# Antibody mutations against a RelE/ParE family toxin

The target is a RelE/ParE family toxin from a type II toxin-antitoxin system of an unclassified Sphingomonas.

Target sequence: MVRVELSNEAFVDLDEIASYSIAMFGVDVADAYVSELHKAFALLSEFPELGVLVAELKRRPRCLPCGRHRIFYRYEDDIVLVIRVLHHAMDPRQWLD

Starting antibody Fv: VH: QVQLVQSGAEVKKPGSSVKVSCKASGYNFLLNNMHWVRQAPGQGLEWMGWILPLLDWTQYNEKFKGRVTITADKSTSTAYMELSSLRSEDTAVYYCAREEDSLDYWGQGTTVTVSS VL: DIQMTQSPSSLSASVGDRVTITCKASQNVGNSLAWYQQKPGKAPKSLISSASTLQSGVPSRFSGSGSGTDFTLTISSLQPEDFATYFCQQLYVIYPTFGQGTKVEIK

The predicted pose of the binder on its target:
């Protein structure tokens, strides 16, 4: 199993997802949703190439869809670095740097 | 190339259950939400729920909570929807649909008729 | 739930007419809105994703516009094959919802 690490921006993304979900749907729905995102991170430790390579983006990340979001990450040197967790409607070209 | 092929029409008695299948091909079944949508005669589209097969993660319309179960068989790339405690109001065409930015591919529909 | 309200519920039009259908969301859904066409006895067909993105194989006479809460589907010159029912759907939250539909009939 490989190490999965989150960027500072990915931590902020998760905080924002949690806050929005609590406000819209309450704490129970928000906890369940965030738990599913963490299960997806755990799968990347076992299957780091599961996400589809997005070669046209800068840094050539992989993308794993999850619920209403997409997990953007890199897999290099036996480390999965989660770069961002973006809502599926967001244009990744504007948010990945 | 993307195809969703559903099981055949069913006639059911009130109080029974129905299980509709949706076999997917032409894409990675694990990575896309699969939706179930129904349409009663002369009515609009009613969302029932979705599954993300990768995680067995389901979400259900509250209207159907307790009566609907959505599952996926990863080995056969097949989604299932089971509706229990059937009644005449459940008479409808049941669709599966794959999600990308929209529900871009739909199954052919499965007619379920509930009559005594 | 985010309610999607379409206007009108039905309309009558002639071939060549410009047809406008609106969809209003009860909350901001960004651009996460799709339009579908359904003919009798057939599954819905995706026309527009992300409010304005035309799906492959859909004629250029179809267009979508709007963001947030107010969305429009336009058919610039109605063709005989366009007589159908049209639905909008938001996919912004985990509980997607459809509009009630707009039936476009021959005048």
């Amino acid at each position: 199993m490989v190490r999965v690490e989150l960027s500072n921006e990915a931590f902020v993304d998760l905080d924002e997802i949690a806050s929005y979900s609590i406000a819209m749907f309450g704490v129970d729905v928000a906890d369940a949703y965030v738990s599913e995102l963490h299960k997806a991170f755990a799968l990347l430790s076992e299957f780091p190439e599961l996400g589809v390579l997005v070669a046209e983006l800068k840094r050539r990340p992989r993308c794993l869809p999850c619920g209403r979001h997409r997990i953007f990450y890199r897999y290099e040197d036996d480390i999965v670095l989660v770069i961002r967790v973006l809502h599926h409607a967001m244009d990744p070209r504007q948010w990945l740097d | 190339q993307v195809q969703l092929v559903q099981s055949g029409a069913e006639v059911k008695k009130p109080g029974s259950s129905v299980k509709v299948s949706c076999k997917a091909s032409g894409y990675n079944f694990l990575l896309n939400n699969m939706h179930w949508v129904r349409q009663a005669p002369g009515q609009g589209l009613e969302w029932m729920g979705w599954i993300l097969p990768l995680l067995d993660w389901t979400q259900y319309n509250e209207k159907f909570k307790g009566r609907v179960t959505i599952t996926a068989d990863k080995s056969t790339s097949t989604a299932y929807m089971e509706l229990s405690s059937l009644r005449s109001e459940d008479t409808a065409v049941y669709y599966c649909a794959r999600e990308e930015d929209s529900l871009d591919y739909w199954g052919q529909g499965t007619t379920v008729t509930v009559s005594s | 739930d985010i309610q999607m309200t379409q206007s009108p519920s039905s309309l009558s039009a002639s071939v060549g007419d410009r047809v406008t259908i609106t969809c209003k969301a009860s909350q901001n859904v960004g651009n996460s809105l799709a339009w579908y066409q359904q003919k009798p006895g057939k599954a819905p067909k995706s026309l527009i994703s992300s409010a304005s993105t035309l799906q492959s194989g859909v004629p250029s006479r179809f267009s979508g516009s709007g963001s947030g809460t107010d969305f429009t589907l336009t058919i610039s010159s109605l063709q005989p094959e366009d007589f159908a029912t049209y639905f909008c759907q938001q996919l912004y939250v985990i509980y997607p919802t459809f509009g009630q539909g707009t039936k476009v009939e021959i005048k």

The site spans helices (Phe25, Tyr33, Glu36, Lys39, Leu43), strands (Leu64, Cys66, Arg70, His87) and loops (Leu50, Gly67, Arg68, His88). Antibody residues are marked VH or VL and numbered sequentially along each chain; unmarked residues are the target's.

All structures and binding effects here come from computer prediction, not laboratory measurement. Each mutant is built on and compared with the baseline, the best design so far.

## VL Tyr92→Ser

VL Tyr92 packs against His87 and makes a backbone hydrogen bond to it. Can a small side chain serve?

Prediction: The mutant binds worse. The hydrogen bond survives but the packing disappears, suggesting that the ring matters.

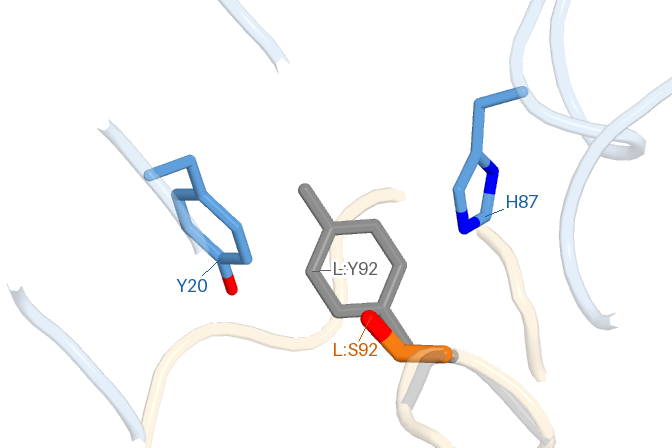
VL Tyr92→Ser near Tyr20 and His87, with the old side chain gray, the new orange and target residues blue. Each close-up shows one of several predicted models, with close polar atoms joined by dashes; the text goes by what most predictions agree on, which may be fewer bonds.

## VH Leu31→Lys, Trp57→Phe; VL Val93→Ser, Ile94→Leu

VH Leu31 grazes Leu50, while VH Trp57 covers Tyr33, Glu36, Cys66 and Gly67. VL Val93 meets Phe25, and VL Ile94 meets Tyr33. What happens when all four change?

Prediction: Binding is far worse. VH Phe57 keeps the same partners, VH Lys31 hydrogen-bonds to Leu50's backbone, and VL Leu94 adds Phe25 and Arg68. However, VH Leu54 loses Leu64 and VH Leu55 loses Lys39. That loosening may be responsible, though no mutation is isolated.

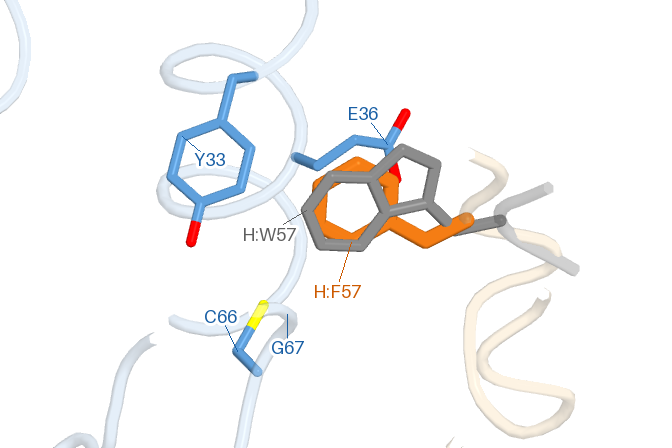
VH Trp57→Phe beside Tyr33, Glu36, Cys66 and Gly67.

## VH Asn33→Leu; VL Val93→Ser, Ile94→Leu, Pro96→Asp

VH Asn33 brushes Gly67 and Arg68, and VL Pro96 has no lasting contact. How does changing them alongside VL Val93 (on Phe25) and VL Ile94 (on Tyr33) turn out?

Prediction: This mutant binds better and becomes the baseline. VL Asp96 forms a salt bridge with Arg68, VL Ser93 makes a backbone hydrogen bond to it, and VL Leu94 spans Phe25 and Tyr33. VH Trp50 also settles on Gly67. Charge pairing plausibly helps, but the credit belongs to the group.

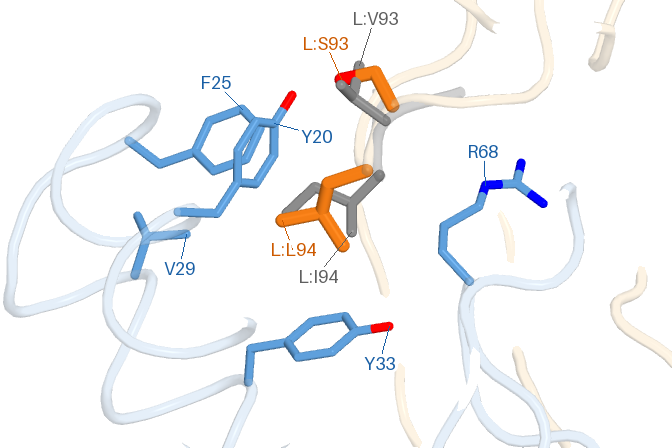
VL Ile94→Leu and Val93→Ser near Phe25, Tyr33 and Arg68.

## VL Tyr92→His

Can a different ring replace VL Tyr92 against His87?

Prediction: Binding is about the same, and the baseline stays. Histidine preserves both the packing and the backbone hydrogen bond, so a flat ring seems sufficient where serine falls short.

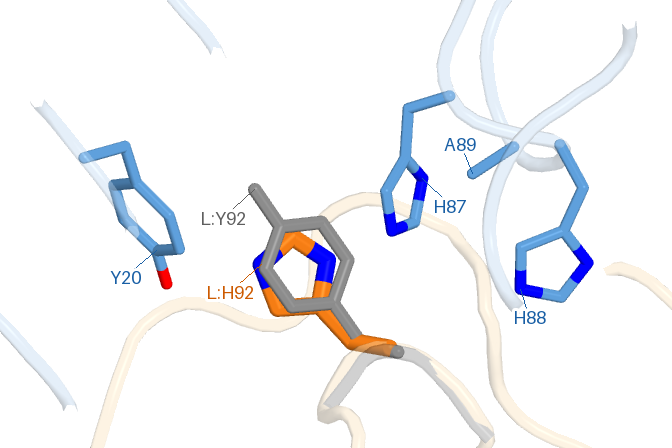
VL Tyr92→His near Tyr20, His87, His88 and Ala89.

## VL Tyr92→Ser, Tyr95→Gly

VL Tyr92 rests on His87 and VL Tyr95 on Phe25. What follows from removing both rings?

Prediction: The mutant binds far worse, with no dependable pose. Serine alone carries a smaller penalty on the starting design, so glycine probably adds to it through lost packing or a floppier loop.

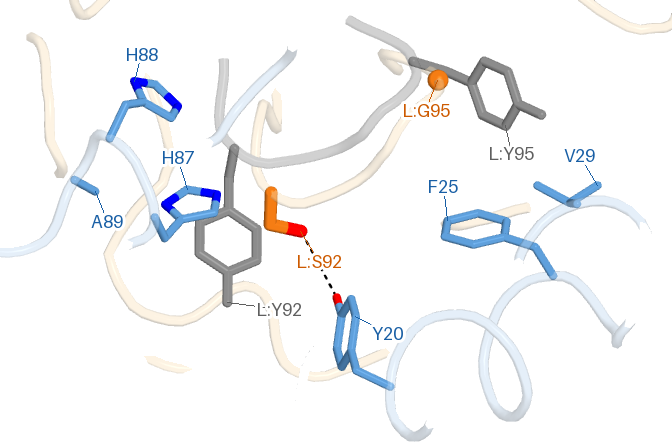
VL Tyr92→Ser and Tyr95→Gly near Phe25 and His87.

## VH Asn32→His, Ser102→Tyr

Neither VH Asn32 nor VH Ser102 touches the target consistently. Do larger side chains make a difference?

Prediction: The pair binds better and is carried forward. Neither new residue makes a steady contact, so the contacts leave this gain unexplained.

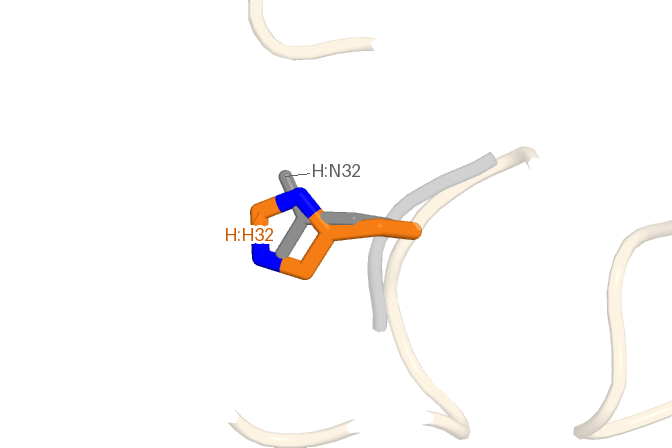
VH Asn32→His, with no target residue close enough to draw.

## VH Leu31→His

In this baseline VH Leu31 packs against Leu50. How does a polar ring compare?

Prediction: Binding is worse. Histidine shifts to Leu64, and VH Trp50 loses Gly67. Leucine probably fits this hydrophobic patch more closely.

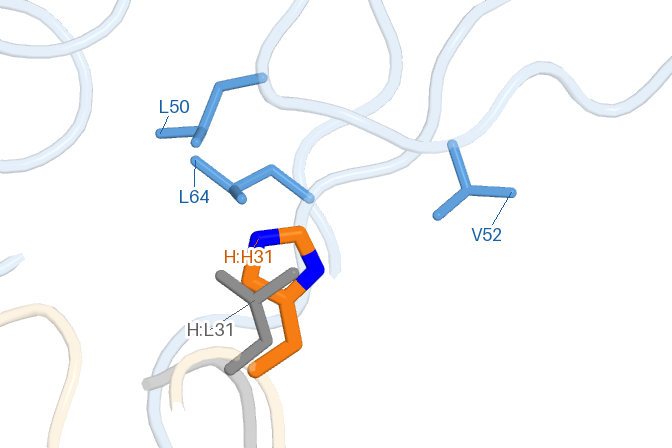
VH Leu31→His beside Leu50, Val52 and Leu64.

## VH Asp101→Gln; VL Asp96→Trp

VH Asp101 forms a salt bridge with Arg70, and VL Asp96 with Arg68. Can neutral residues take over?

Prediction: The mutant binds far worse and cannot be placed confidently. Losing both charge pairs is the likely cause, although tryptophan's bulk may contribute.

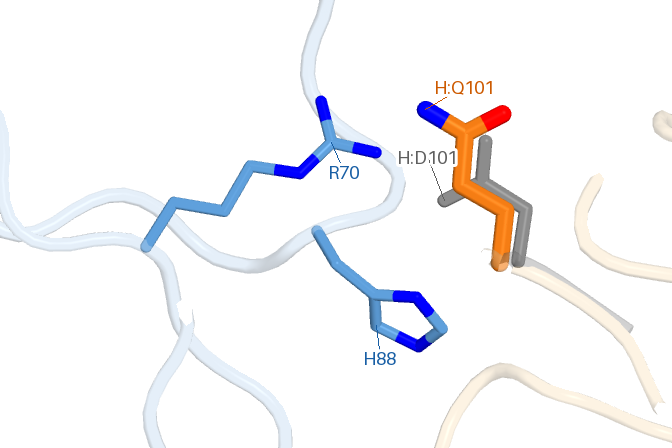
VH Asp101→Gln near Arg70 and His88, overlaid on the baseline's pose.

## VL Leu91→Arg

VL Leu91 hydrogen-bonds through its backbone to Arg68 and His88. Does its side chain matter?

Prediction: Arginine binds far worse. It packs on His88 and keeps that bond, but loses the one to Arg68 and brings a positive charge close to it. Repulsion is the likely explanation.

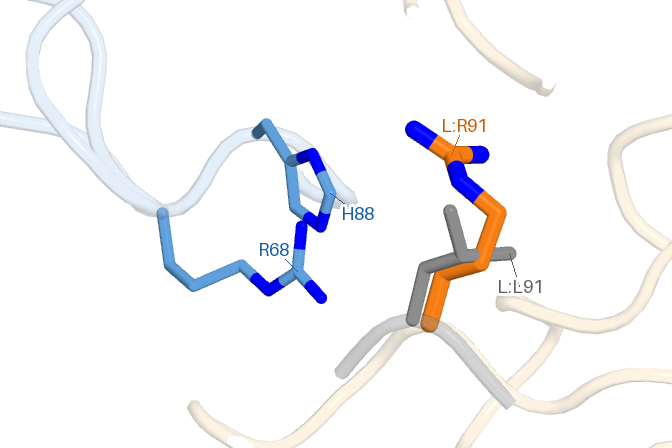
VL Leu91→Arg beside Arg68 and His88.

## VH Trp50→Val, Leu54→Ser, Trp57→His; VL Ser93→Gln

VH Trp50 lies on Gly67, VH Leu54 on Leu43 and Leu50, and VH Trp57 across Tyr33, Glu36, Cys66 and Gly67. VL Ser93 bonds to Arg68. How does the interface respond?

Prediction: Binding is far worse, and no reliable pose emerges. Shrinking three hydrophobic side chains together probably removes too much packing.

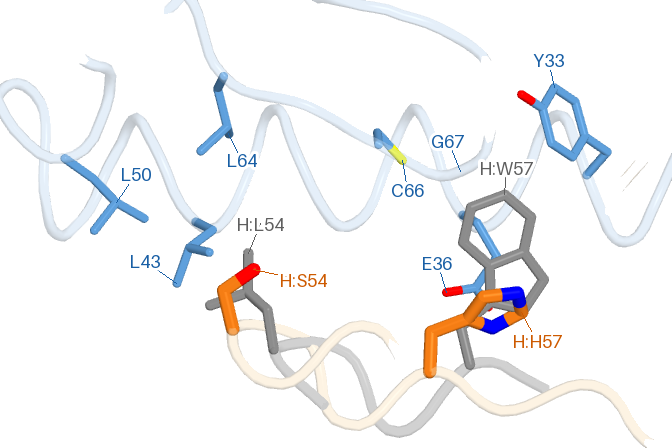
VH Trp57→His and Leu54→Ser near Tyr33, Leu43, Leu50 and Cys66.

## VH Leu55→Asp

VH Leu55 packs against Lys39 and Leu43. What does an acid do beside that lysine?

Prediction: This single mutation makes binding far worse, leaving the pose uncertain. A salt bridge looks possible on paper, but aspartate gives up hydrophobic packing and may be repelled by nearby Glu36.

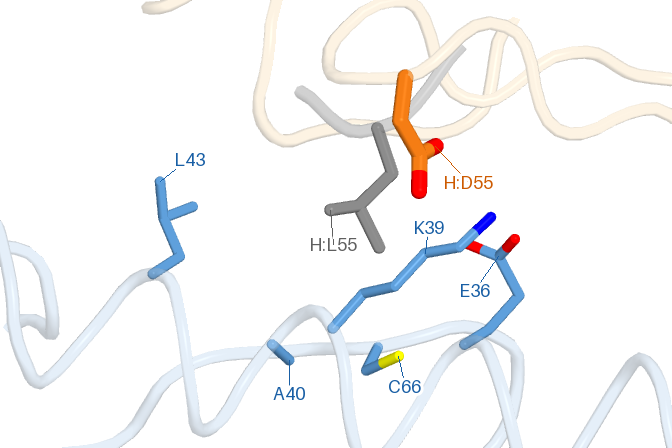
VH Leu55→Asp near Glu36, Lys39, Ala40 and Leu43.

## VH Leu33→Phe, Leu54→Arg; VL Ser93→Gly, Leu94→Glu

VH Leu33 now contacts Gly67, and VH Leu54 meets Leu43 and Leu50. VL Ser93 bonds to Arg68, while VL Leu94 meets Phe25 and Tyr33. How does this combination fare?

Prediction: It binds far worse, without a trustworthy pose. Placing charges against two hydrophobic patches is a plausible cause, though the four effects cannot be separated.

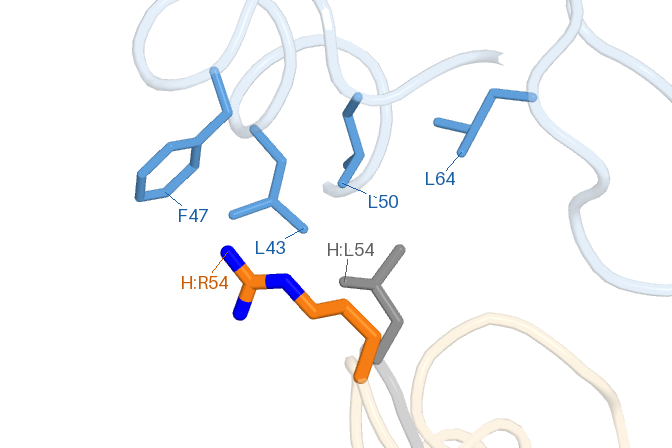
VH Leu54→Arg near Leu43, Phe47, Leu50 and Leu64, overlaid on the baseline's pose.

## VL Gly30→Ser

VL Gly30 has no persistent target contact. What does adding a small side chain do?

Prediction: The mutant binds better and becomes the baseline. Serine only grazes Ala89, which explains little; it might also steady the loop.

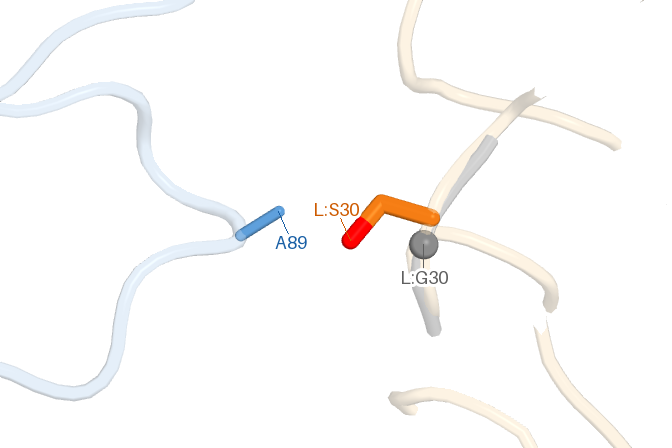
VL Gly30→Ser beside Ala89.

## VH Trp50→Tyr, Leu52→Ser, Leu55→Gln, Trp57→Tyr

VH Trp50 contacts Gly67, VH Leu52 contacts Cys66, and VH Trp57 covers both, plus Tyr33 and Glu36. VH Leu55 rests on Lys39, Ala40 and Leu43. Can more polar residues do these jobs?

Prediction: Binding is far worse. VH Gln55 hydrogen-bonds to Glu36, but none of the four still packs on Cys66 or Gly67, and VH Leu31 loses Leu50. The new bonds apparently cannot repay the lost packing.

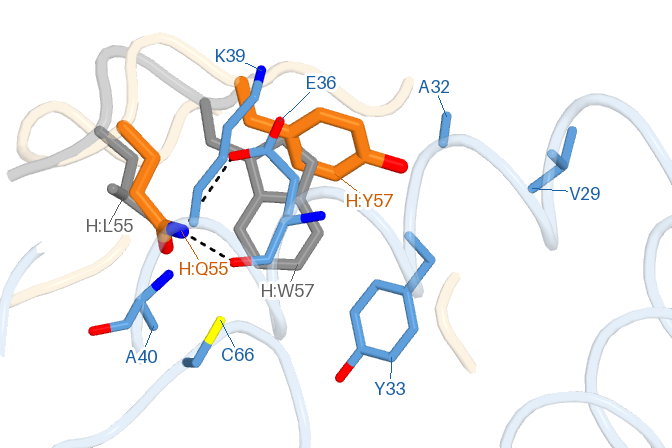
VH Leu55→Gln and Trp57→Tyr near Tyr33, Glu36, Lys39 and Cys66.

## VH Leu52→Ile, Leu54→Ser; VL Leu91→Gln, Ser93→Thr

VH Leu52 touches Cys66, and VH Leu54 touches Leu43, Leu50 and Leu64. VL Leu91 and VL Ser93 both make backbone hydrogen bonds to Arg68. What do these replacements bring?

Prediction: The mutant binds far worse. VH Ile52 keeps Cys66, VL Gln91 packs on His88 and VL Thr93 on Phe25. Yet VH Ser54 barely reaches Leu43, and the backbone bonds to Arg68 vanish. Either loss could be responsible.

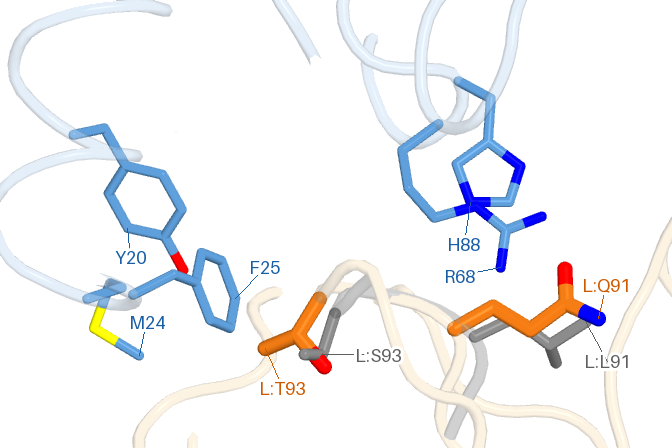
VL Leu91→Gln and Ser93→Thr near Phe25, Arg68 and His88.

## What this target wants

The best design carries VH Asn32→His, Asn33→Leu and Ser102→Tyr, with VL Gly30→Ser, Val93→Ser, Ile94→Leu and Pro96→Asp. It has a confidently modelled interface and is predicted to bind far better than the start.

Final sequence: VH: QVQLVQSGAEVKKPGSSVKVSCKASGYNFLLHLMHWVRQAPGQGLEWMGWILPLLDWTQYNEKFKGRVTITADKSTSTAYMELSSLRSEDTAVYYCAREEDYLDYWGQGTTVTVSS VL: DIQMTQSPSSLSASVGDRVTITCKASQNVSNSLAWYQQKPGKAPKSLISSASTLQSGVPSRFSGSGSGTDFTLTISSLQPEDFATYFCQQLYSLYDTFGQGTKVEIK

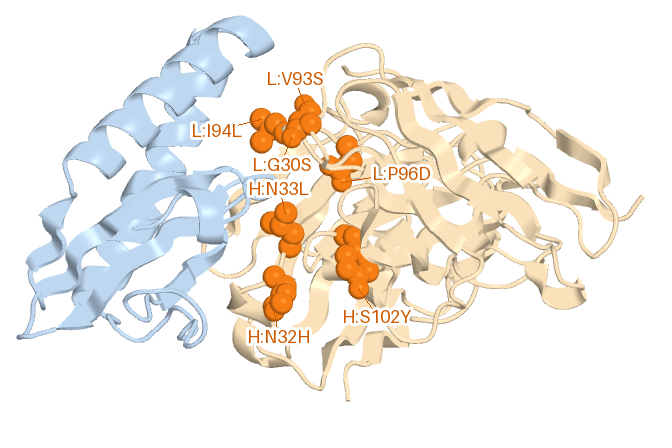
The final complex, with the target pale blue, the antibody pale orange and side chains changed from the start as orange spheres.

The predictions favor hydrophobic cover from VH: leucines at 31, 52, 54 and 55 against Leu43, Leu50, Leu64 and Cys66, and tryptophans at 50 and 57 over Gly67, the latter reaching Tyr33. On VL, they favor Leu94 and Tyr95 against Phe25 and a ring at 92 against His87.

The arginines appear to want acids: VH Glu99 and VL Asp96 for Arg68, and VH Asp101 for Arg70. Backbone hydrogen bonds from VL Leu91 and VL Ser93 complete the grip on Arg68.

The predictions argue against positive charge beside Arg68, removing the acids together, and small or charged replacements on the hydrophobic patches. Positions with little direct contact remain worth exploring.